Client: The target is an acyl carrier protein from Bacteroidota: MSQTDIYYRIRRILSFNFNVEDHGNLYTASLNNQLGLSPMELNLLLYHIEQSFNIKLKDGLETEVSSLNQLVSYVSHEVNRKNLN

The starting antibody Fv, numbered sequentially along each chain, is: VH: QVQLQQSGPEDVKPGASVKISCKASGYSIDFYIENWNWVKQSPGKGLEWLAHIPVFPRTAYNPSLKSRATLTVDKSSSTVYLELRSLTSEDSSVYYCARSNGFVDTQQIDYWGQGTTVTVSS VL: DIVMTQTPSSLPVSLGDQASISCRSSQSLQDGTGNNYLEWYLQKPGQSPKLLIYKASNRYSGVPDRFSGSGSGTDFTLKISRVEAEDLGIYYCFQNFQYPETFGAGTKLELK

Backbone model:
């Protein structure tokens, strides 16, 4: 699964489940400042991603990611690790 | 298997409110992942998407109905509610609840309730 | 709002005919990965709608292979290779590309 595929799937989660406006290029957007996610909403986003991609993200990831492209990178590594097993 | 059971028909007067229930059974619901949709069907006008929950963090409404509609959930009974206020004869329709999963590449409306007929007449 | 235009509004057929239903969107339903967020639903008389096709061309579980979806961008087609009695009803296209999600007006598949 490409990083582009993962990015667009996460954008749809943001749009349909978090009502984040889906316009322009959001790839480098700050999760808090630009996308407006509270810390609790970021935790819920990570839960949505785990369920949507059927992966487990490490505990505490919410304190290590600040932008959408960082999140996409972590998700991409975990998705590709799962597929190689 | 997933089953959605809606409350029975409603006959009301203009200006009234209705609250339609939709109870899910057959599995353990994840109210943070699953989207619960309401769809209206007017005679001769087809289907109109009205709203979806997730209840948390953010509910989405069709802009044309947001000010008159409220979605709520009772997690303990696995029941979702649609309240419609200030009803007119144009609100006379069949109202469906329907589930879609939160998986965006498979976010399709796959389970539907039986429908609830609302009749608004003077 | 994205307007979904279905043609024809009514499609009279004989059993065994091929049927073809068109859906056109007022803007592209395709994302940057090439996925098209267009679904097809069938509502049989007296029943609730049922999902047939998602992402323009994928059959939902349990849907017979005589149903096929095609198209991309703004132009989409549902084909039924050999109409059976249980296929009669109203077909709706639906976009879940952006808010608010919208349905087409429907195409009634009915006997001649």

Consultant: All structures and binding effects here are model predictions, so experiments might show something different.

Client: Does changing heavy phenylalanine 103 to leucine reduce affinity?

Consultant: No, predicted affinity increases, making this design the incumbent. In CDR-H3, the ring rests against target Gln51, whereas leucine only grazes target Ser52. Those contacts don't explain the gain.

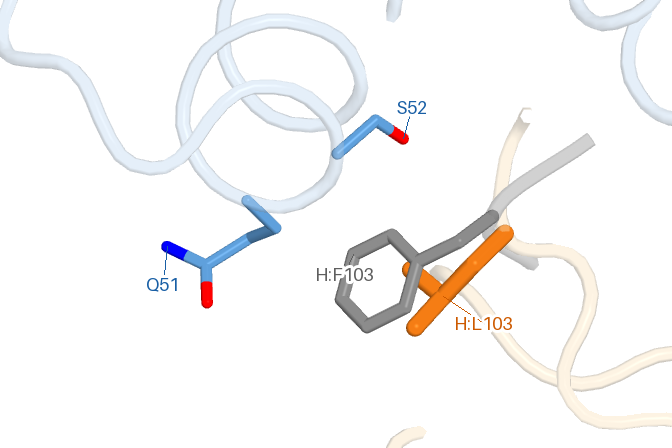
Heavy phenylalanine 103 to leucine near target Gln51 and Ser52, with the old side chain gray, the new orange and target residues blue. The close-ups each come from a single predicted structure, whose polar contacts are dashed; some don't hold up in repeat predictions, and the text doesn't count them.

Client: Is heavy proline 54 to asparagine a gain-of-affinity edit?

Consultant: Yes, computed affinity improves, and the edit stays. This CDR-H2 proline lies against target Asn17; asparagine's amide instead hydrogen-bonds to the target's Phe18 backbone. The pose shifts, with heavy Asp30 losing its bond to target Tyr47 while heavy Asn35 and His52 gain bonds to target Asn19. That polar network probably outweighs the losses.

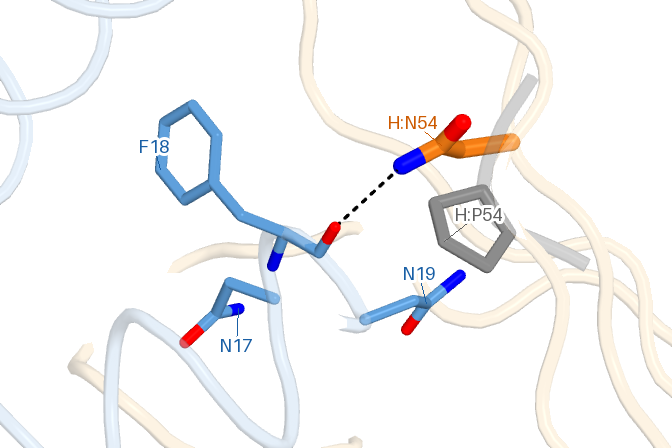
Heavy proline 54 to asparagine, overlaid near target Asn17, Phe18 and Asn19.

Client: Might heavy glycine 102 to threonine, with heavy glutamine 107 to arginine, make a weaker binder?

Consultant: Yes, far weaker in the prediction, so the incumbent stands. In CDR-H3, the glycine backbone bonds to target His48 and the glutamine meets target Phe16. The variant cannot be placed reliably, and neither edit can be singled out.

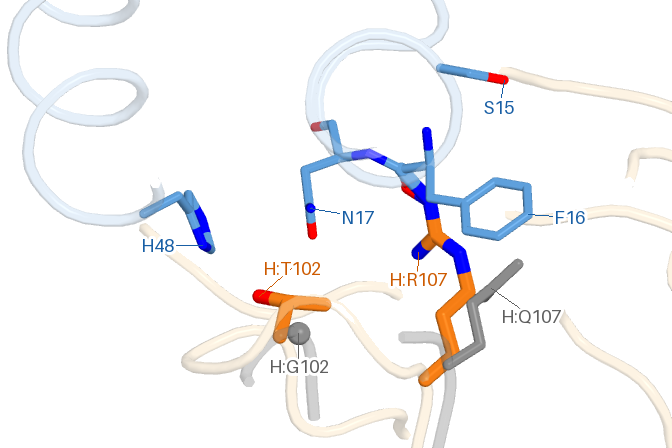
Heavy glycine 102 to threonine and glutamine 107 to arginine, near target Phe16 and His48.

Client: Do light tyrosine 37 to histidine and light phenylalanine 97 to methionine weaken binding?

Consultant: Yes, modelled binding falls sharply, and both are dropped. The CDR-L1 histidine keeps tyrosine's contact with target Arg12 and adds a hydrogen bond. The CDR-L3 methionine, replacing a marginal contact, bonds there through its backbone. Contacts with target Ser15 and Ser52 disappear elsewhere, perhaps costing more than the new bonds repay.

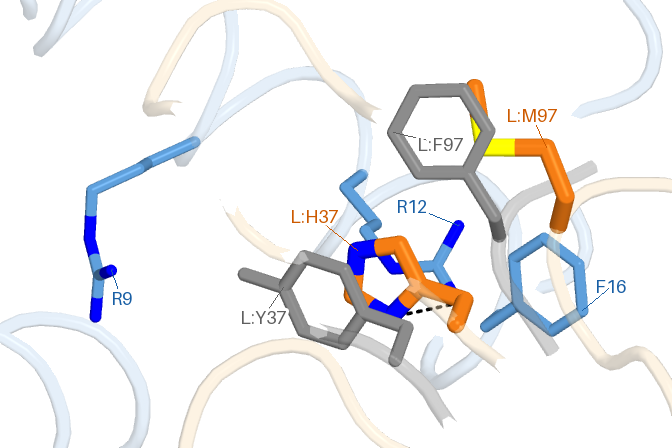
Light tyrosine 37 to histidine and phenylalanine 97 to methionine, near target Arg12 and Phe16.

Client: Take heavy isoleucine 33 to valine, heavy threonine 106 to aspartate, light glycine 32 to phenylalanine and light tyrosine 99 to arginine. Is that design stickier?

Consultant: No, it is predicted to be much less sticky, so none stays. Valine keeps target His48 but exchanges Phe18 and Leu44 for Tyr47, while arginine gives up tyrosine's packing against target Ser15 and Phe16. Phenylalanine reaches target Tyr8, and aspartate remains peripheral. Lost nonpolar contact may be responsible.

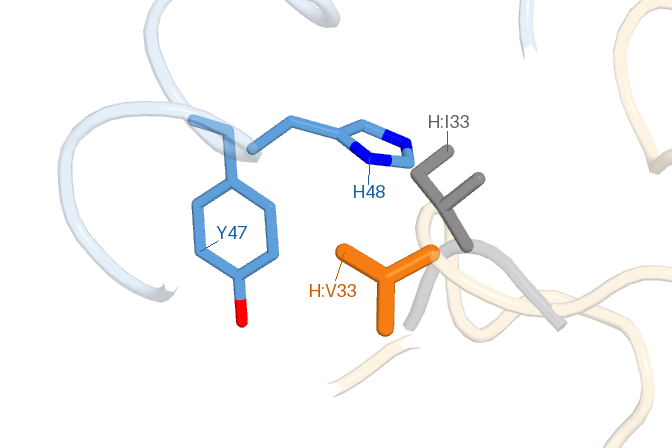
Heavy isoleucine 33 to valine, overlaid near target Tyr47 and His48.

Client: Will the target be bound less tightly after heavy alanine 60 to valine and light glycine 32 to arginine?

Consultant: No, more tightly in the model, and both join the incumbent. The old residues make little or no contact. Valine now meets target Asn19, while arginine lies along target Thr4 and Tyr8 and forms a salt bridge with Asp5. Either larger side chain could be helping.

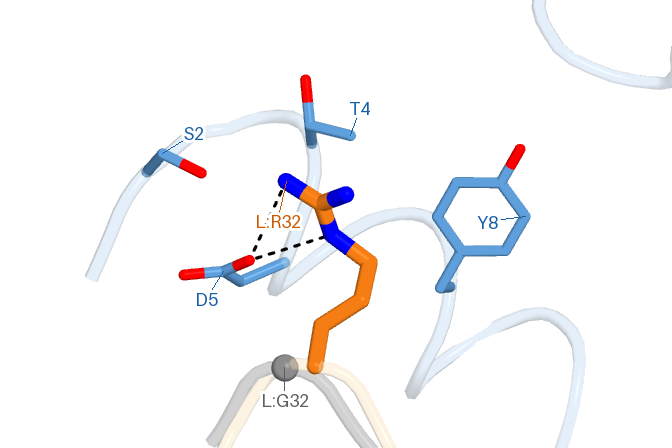
Light glycine 32 to arginine, near target Thr4, Asp5 and Tyr8.

Client: Does heavy asparagine 35 to tyrosine reduce affinity?

Consultant: Yes, predicted affinity drops steeply, so asparagine stays. This CDR-H1 residue hydrogen-bonds to the target's Asn19 and Phe16 backbone. Tyrosine engages target Asn17 instead, and heavy Asn54 loses its bond to the target backbone. The ring seems too bulky for this network.

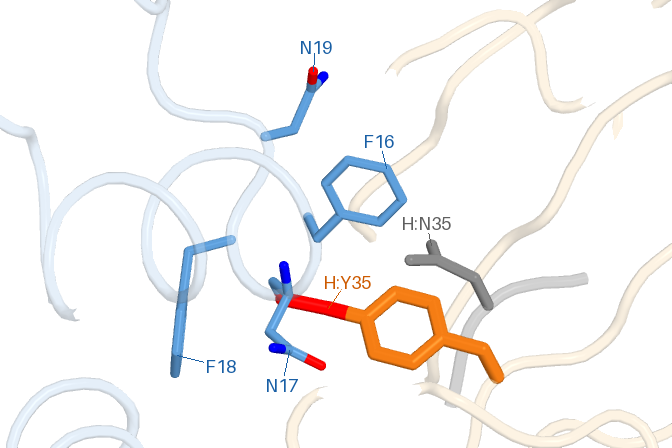
Heavy asparagine 35 to tyrosine, beside target Phe16 through Asn19.

Client: Is heavy glycine 102 to isoleucine a gain-of-affinity edit?

Consultant: No, it greatly reduces computed affinity and is discarded. Isoleucine keeps the backbone bond to target His48 and adds bonding and packing with target Asn17, so the contacts don't explain the loss. Like threonine, it branches close to the backbone, which might strain the loop.

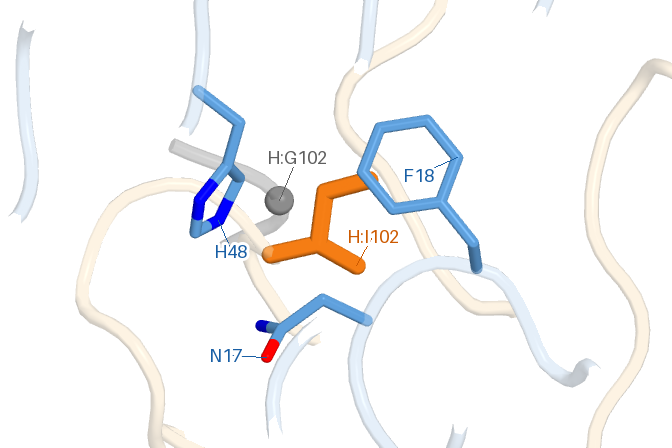
Heavy glycine 102 to isoleucine, near target Asn17, Phe18 and His48.

Client: I wonder whether light tyrosine 37 to glutamine makes a weaker binder.

Consultant: Yes, a far weaker one is predicted, with no dependable pose, so tyrosine remains. Its ring lies against target Arg12, and an aromatic face may suit that flat, charged group better than a flexible amide does.

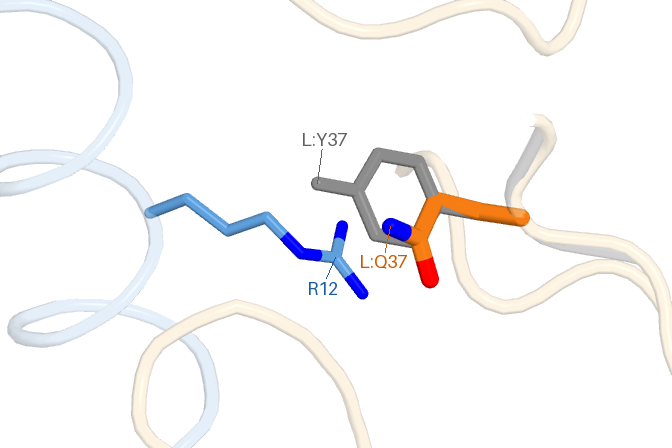
Light tyrosine 37 to glutamine, overlaid on the earlier pose near target Arg12.

Client: Does heavy asparagine 54 to arginine weaken binding?

Consultant: Yes, severely in the model, so the incumbent holds. Asparagine bonds to the target's Phe18 backbone, while the variant's placement is uncertain. A long, charged side chain may not fit where a short amide does.

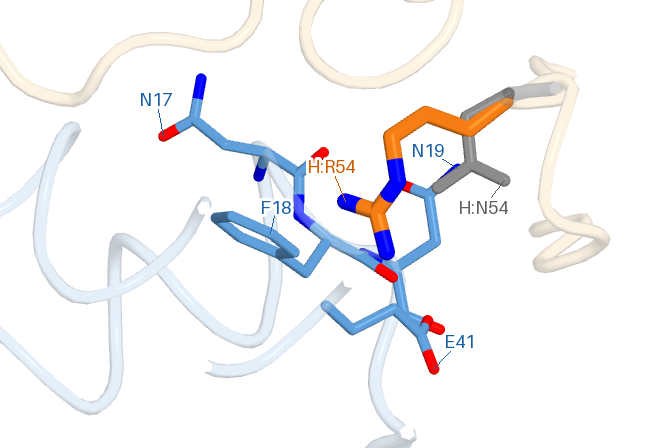
Heavy asparagine 54 to arginine, overlaid on the earlier pose near target Phe18 and Glu41.

Client: Consider heavy glycine 102 to methionine, heavy valine 104 to serine, heavy glutamine 107 to asparagine and light threonine 33 to glutamate. Is that likely to be stickier?

Consultant: Yes, it is expected to be stickier and becomes the incumbent. Methionine, which is unbranched, reaches target Phe18. Its backbone and serine's both bond to target Asn17 and His48, which valine only brushes. Asparagine keeps glutamine's hold on target Phe16 and adds Asn17. Glutamate turns a hydrogen bond with target Arg9 into a salt bridge, as heavy Asp105 loses its own. No single edit can take the credit.

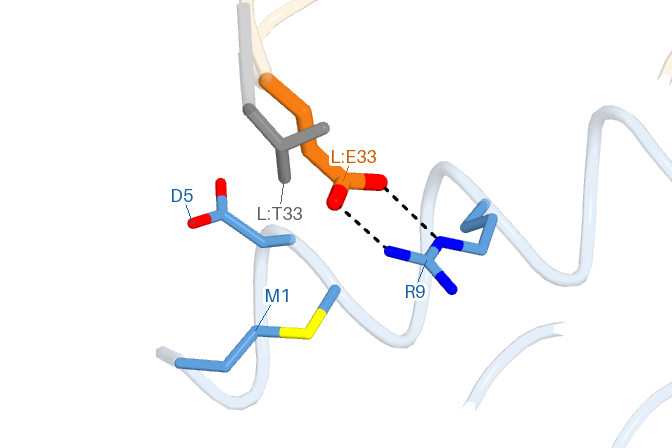
Light threonine 33 to glutamate, near target Met1, Asp5 and Arg9.

Client: Will the target be held less tightly after reverting heavy valine 60 to alanine, heavy leucine 103 to phenylalanine, light arginine 32 to glycine and light glutamate 33 to threonine?

Consultant: Yes, far less tightly by prediction, so nothing changes. No trustworthy pose emerges. The edits remove the salt-bridge partners of target Asp5 and Arg9, the valine against target Asn19, and the leucine now against target Tyr47 and His48. Any of these could matter.

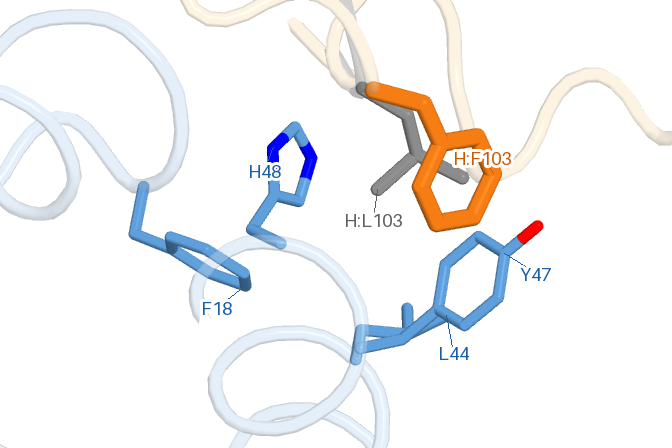
Heavy leucine 103 to phenylalanine, near target Tyr47 and His48.

Client: Do heavy isoleucine 53 to asparagine and light tyrosine 99 to leucine reduce affinity?

Consultant: Yes, modelled affinity decreases, and neither is kept. Heavy position 53 has little contact to lose. Leucine still touches target Phe16 but, lacking a hydroxyl, loses tyrosine's bond to the target's Ser15 backbone. Nearby bonds to target Asn19 also vanish, which may contribute.

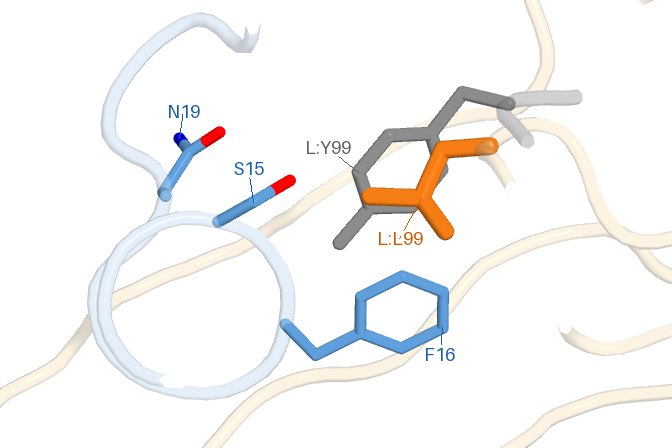
Light tyrosine 99 to leucine, near target Ser15, Phe16 and Asn19.

Client: Is there an affinity gain from heavy asparagine 54 to serine, heavy asparagine 107 to serine, light asparagine 96 to phenylalanine and light tyrosine 99 to methionine?

Consultant: No, computed affinity falls a long way, and the incumbent stays. Both serines lose the asparagines' bonds to the target backbone at Phe18 and Phe16, perhaps for lack of reach. Phenylalanine preserves the backbone bond to target Arg12, while methionine keeps target Phe16 but loses Ser15.

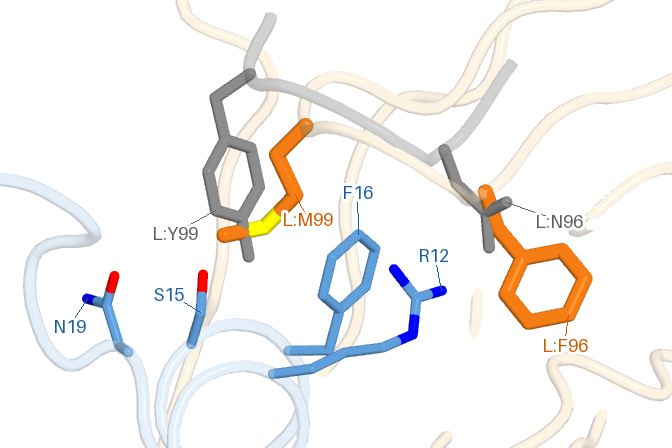
Light tyrosine 99 to methionine and asparagine 96 to phenylalanine, near target Arg12, Ser15 and Phe16.

Client: Can you tell me whether heavy tyrosine 32 to phenylalanine makes a weaker binder?

Consultant: Not weaker, just about equivalent in the prediction, so tyrosine stays. Either ring in CDR-H1 rests on target Met40, suggesting that the hydroxyl is dispensable.

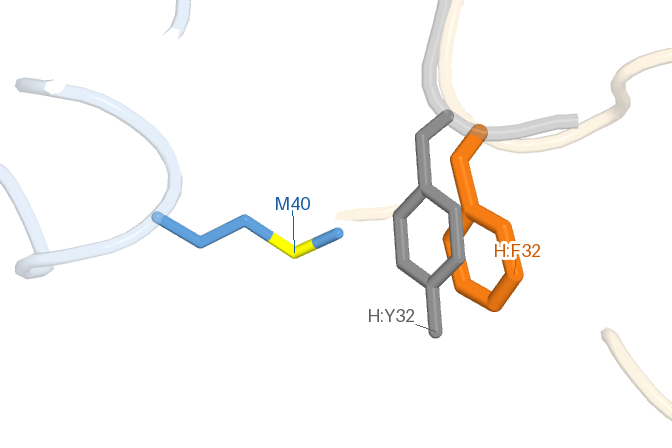
Heavy tyrosine 32 to phenylalanine, near target Met40.

Client: Does light arginine 32 to isoleucine weaken binding?

Consultant: No, modelled binding looks much the same, and arginine remains. Isoleucine covers target Thr4, Asp5 and Tyr8 without the salt bridge, so covering this helix may matter more than pairing charges.

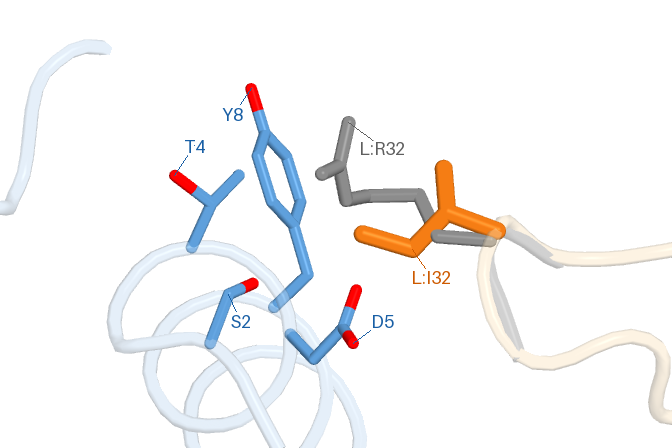
Light arginine 32 to isoleucine, near target Thr4, Asp5 and Tyr8.

Client: Is light glutamine 98 to phenylalanine likely to make the binder stickier?

Consultant: No, it is predicted to be far less sticky and is set aside. This CDR-L3 glutamine only skims target Phe16, and the variant has no reliable placement, so the contacts leave the loss unexplained.

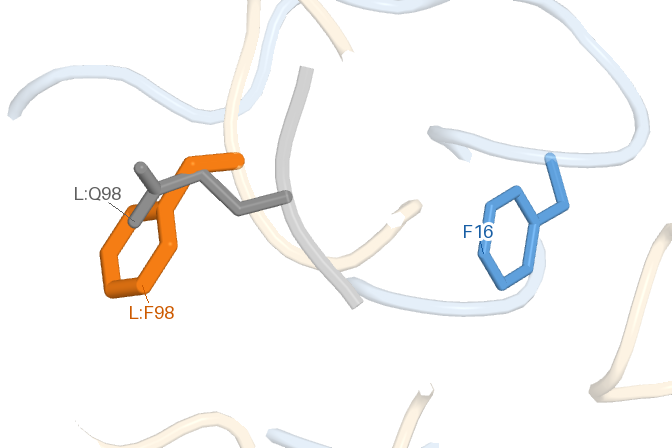
Light glutamine 98 to phenylalanine, near target Phe16.

Client: Which design is best overall?

Consultant: The incumbent, which has a confidently modelled interface and far better predicted binding than the start. It carries heavy Asn54, Val60, Met102, Leu103, Ser104 and Asn107, plus light Arg32 and Glu33: VH: QVQLQQSGPEDVKPGASVKISCKASGYSIDFYIENWNWVKQSPGKGLEWLAHINVFPRTVYNPSLKSRATLTVDKSSSTVYLELRSLTSEDSSVYYCARSNMLSDTNQIDYWGQGTTVTVSS VL: DIVMTQTPSSLPVSLGDQASISCRSSQSLQDREGNNYLEWYLQKPGQSPKLLIYKASNRYSGVPDRFSGSGSGTDFTLKISRVEAEDLGIYYCFQNFQYPETFGAGTKLELK

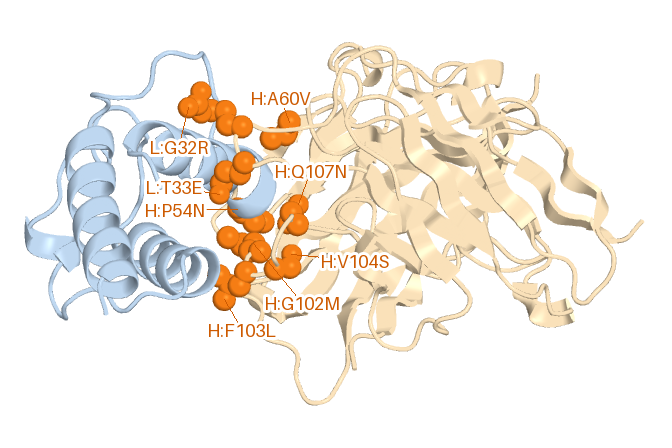
The final complex, with the target pale blue, the binder pale orange and changed side chains as orange spheres.

Client: What does this target want from a binder?

Consultant: The predictions favor compact hydrogen-bonding side chains along target Phe16 to Asn19, supplied by heavy Asn35, His52, Asn54 and Asn107. Around them, heavy Met102 and Leu103 offer nonpolar contact to target Phe18, Tyr47 and His48, rings at heavy 32 and 56 cover target Met40, and heavy Arg58 pairs with target Glu41.

On the light chain, they favor Tyr37 against target Arg12, Tyr99 against target Ser15 and Phe16, arginine or isoleucine at 32, and Glu33 facing target Arg9, though the evidence for 99 and 33 comes only from combined edits.

They disfavor tyrosine at heavy 35, arginine at heavy 54, branching near the backbone at heavy 102, phenylalanine at heavy 103 or light 98, and losing the ring at light 37.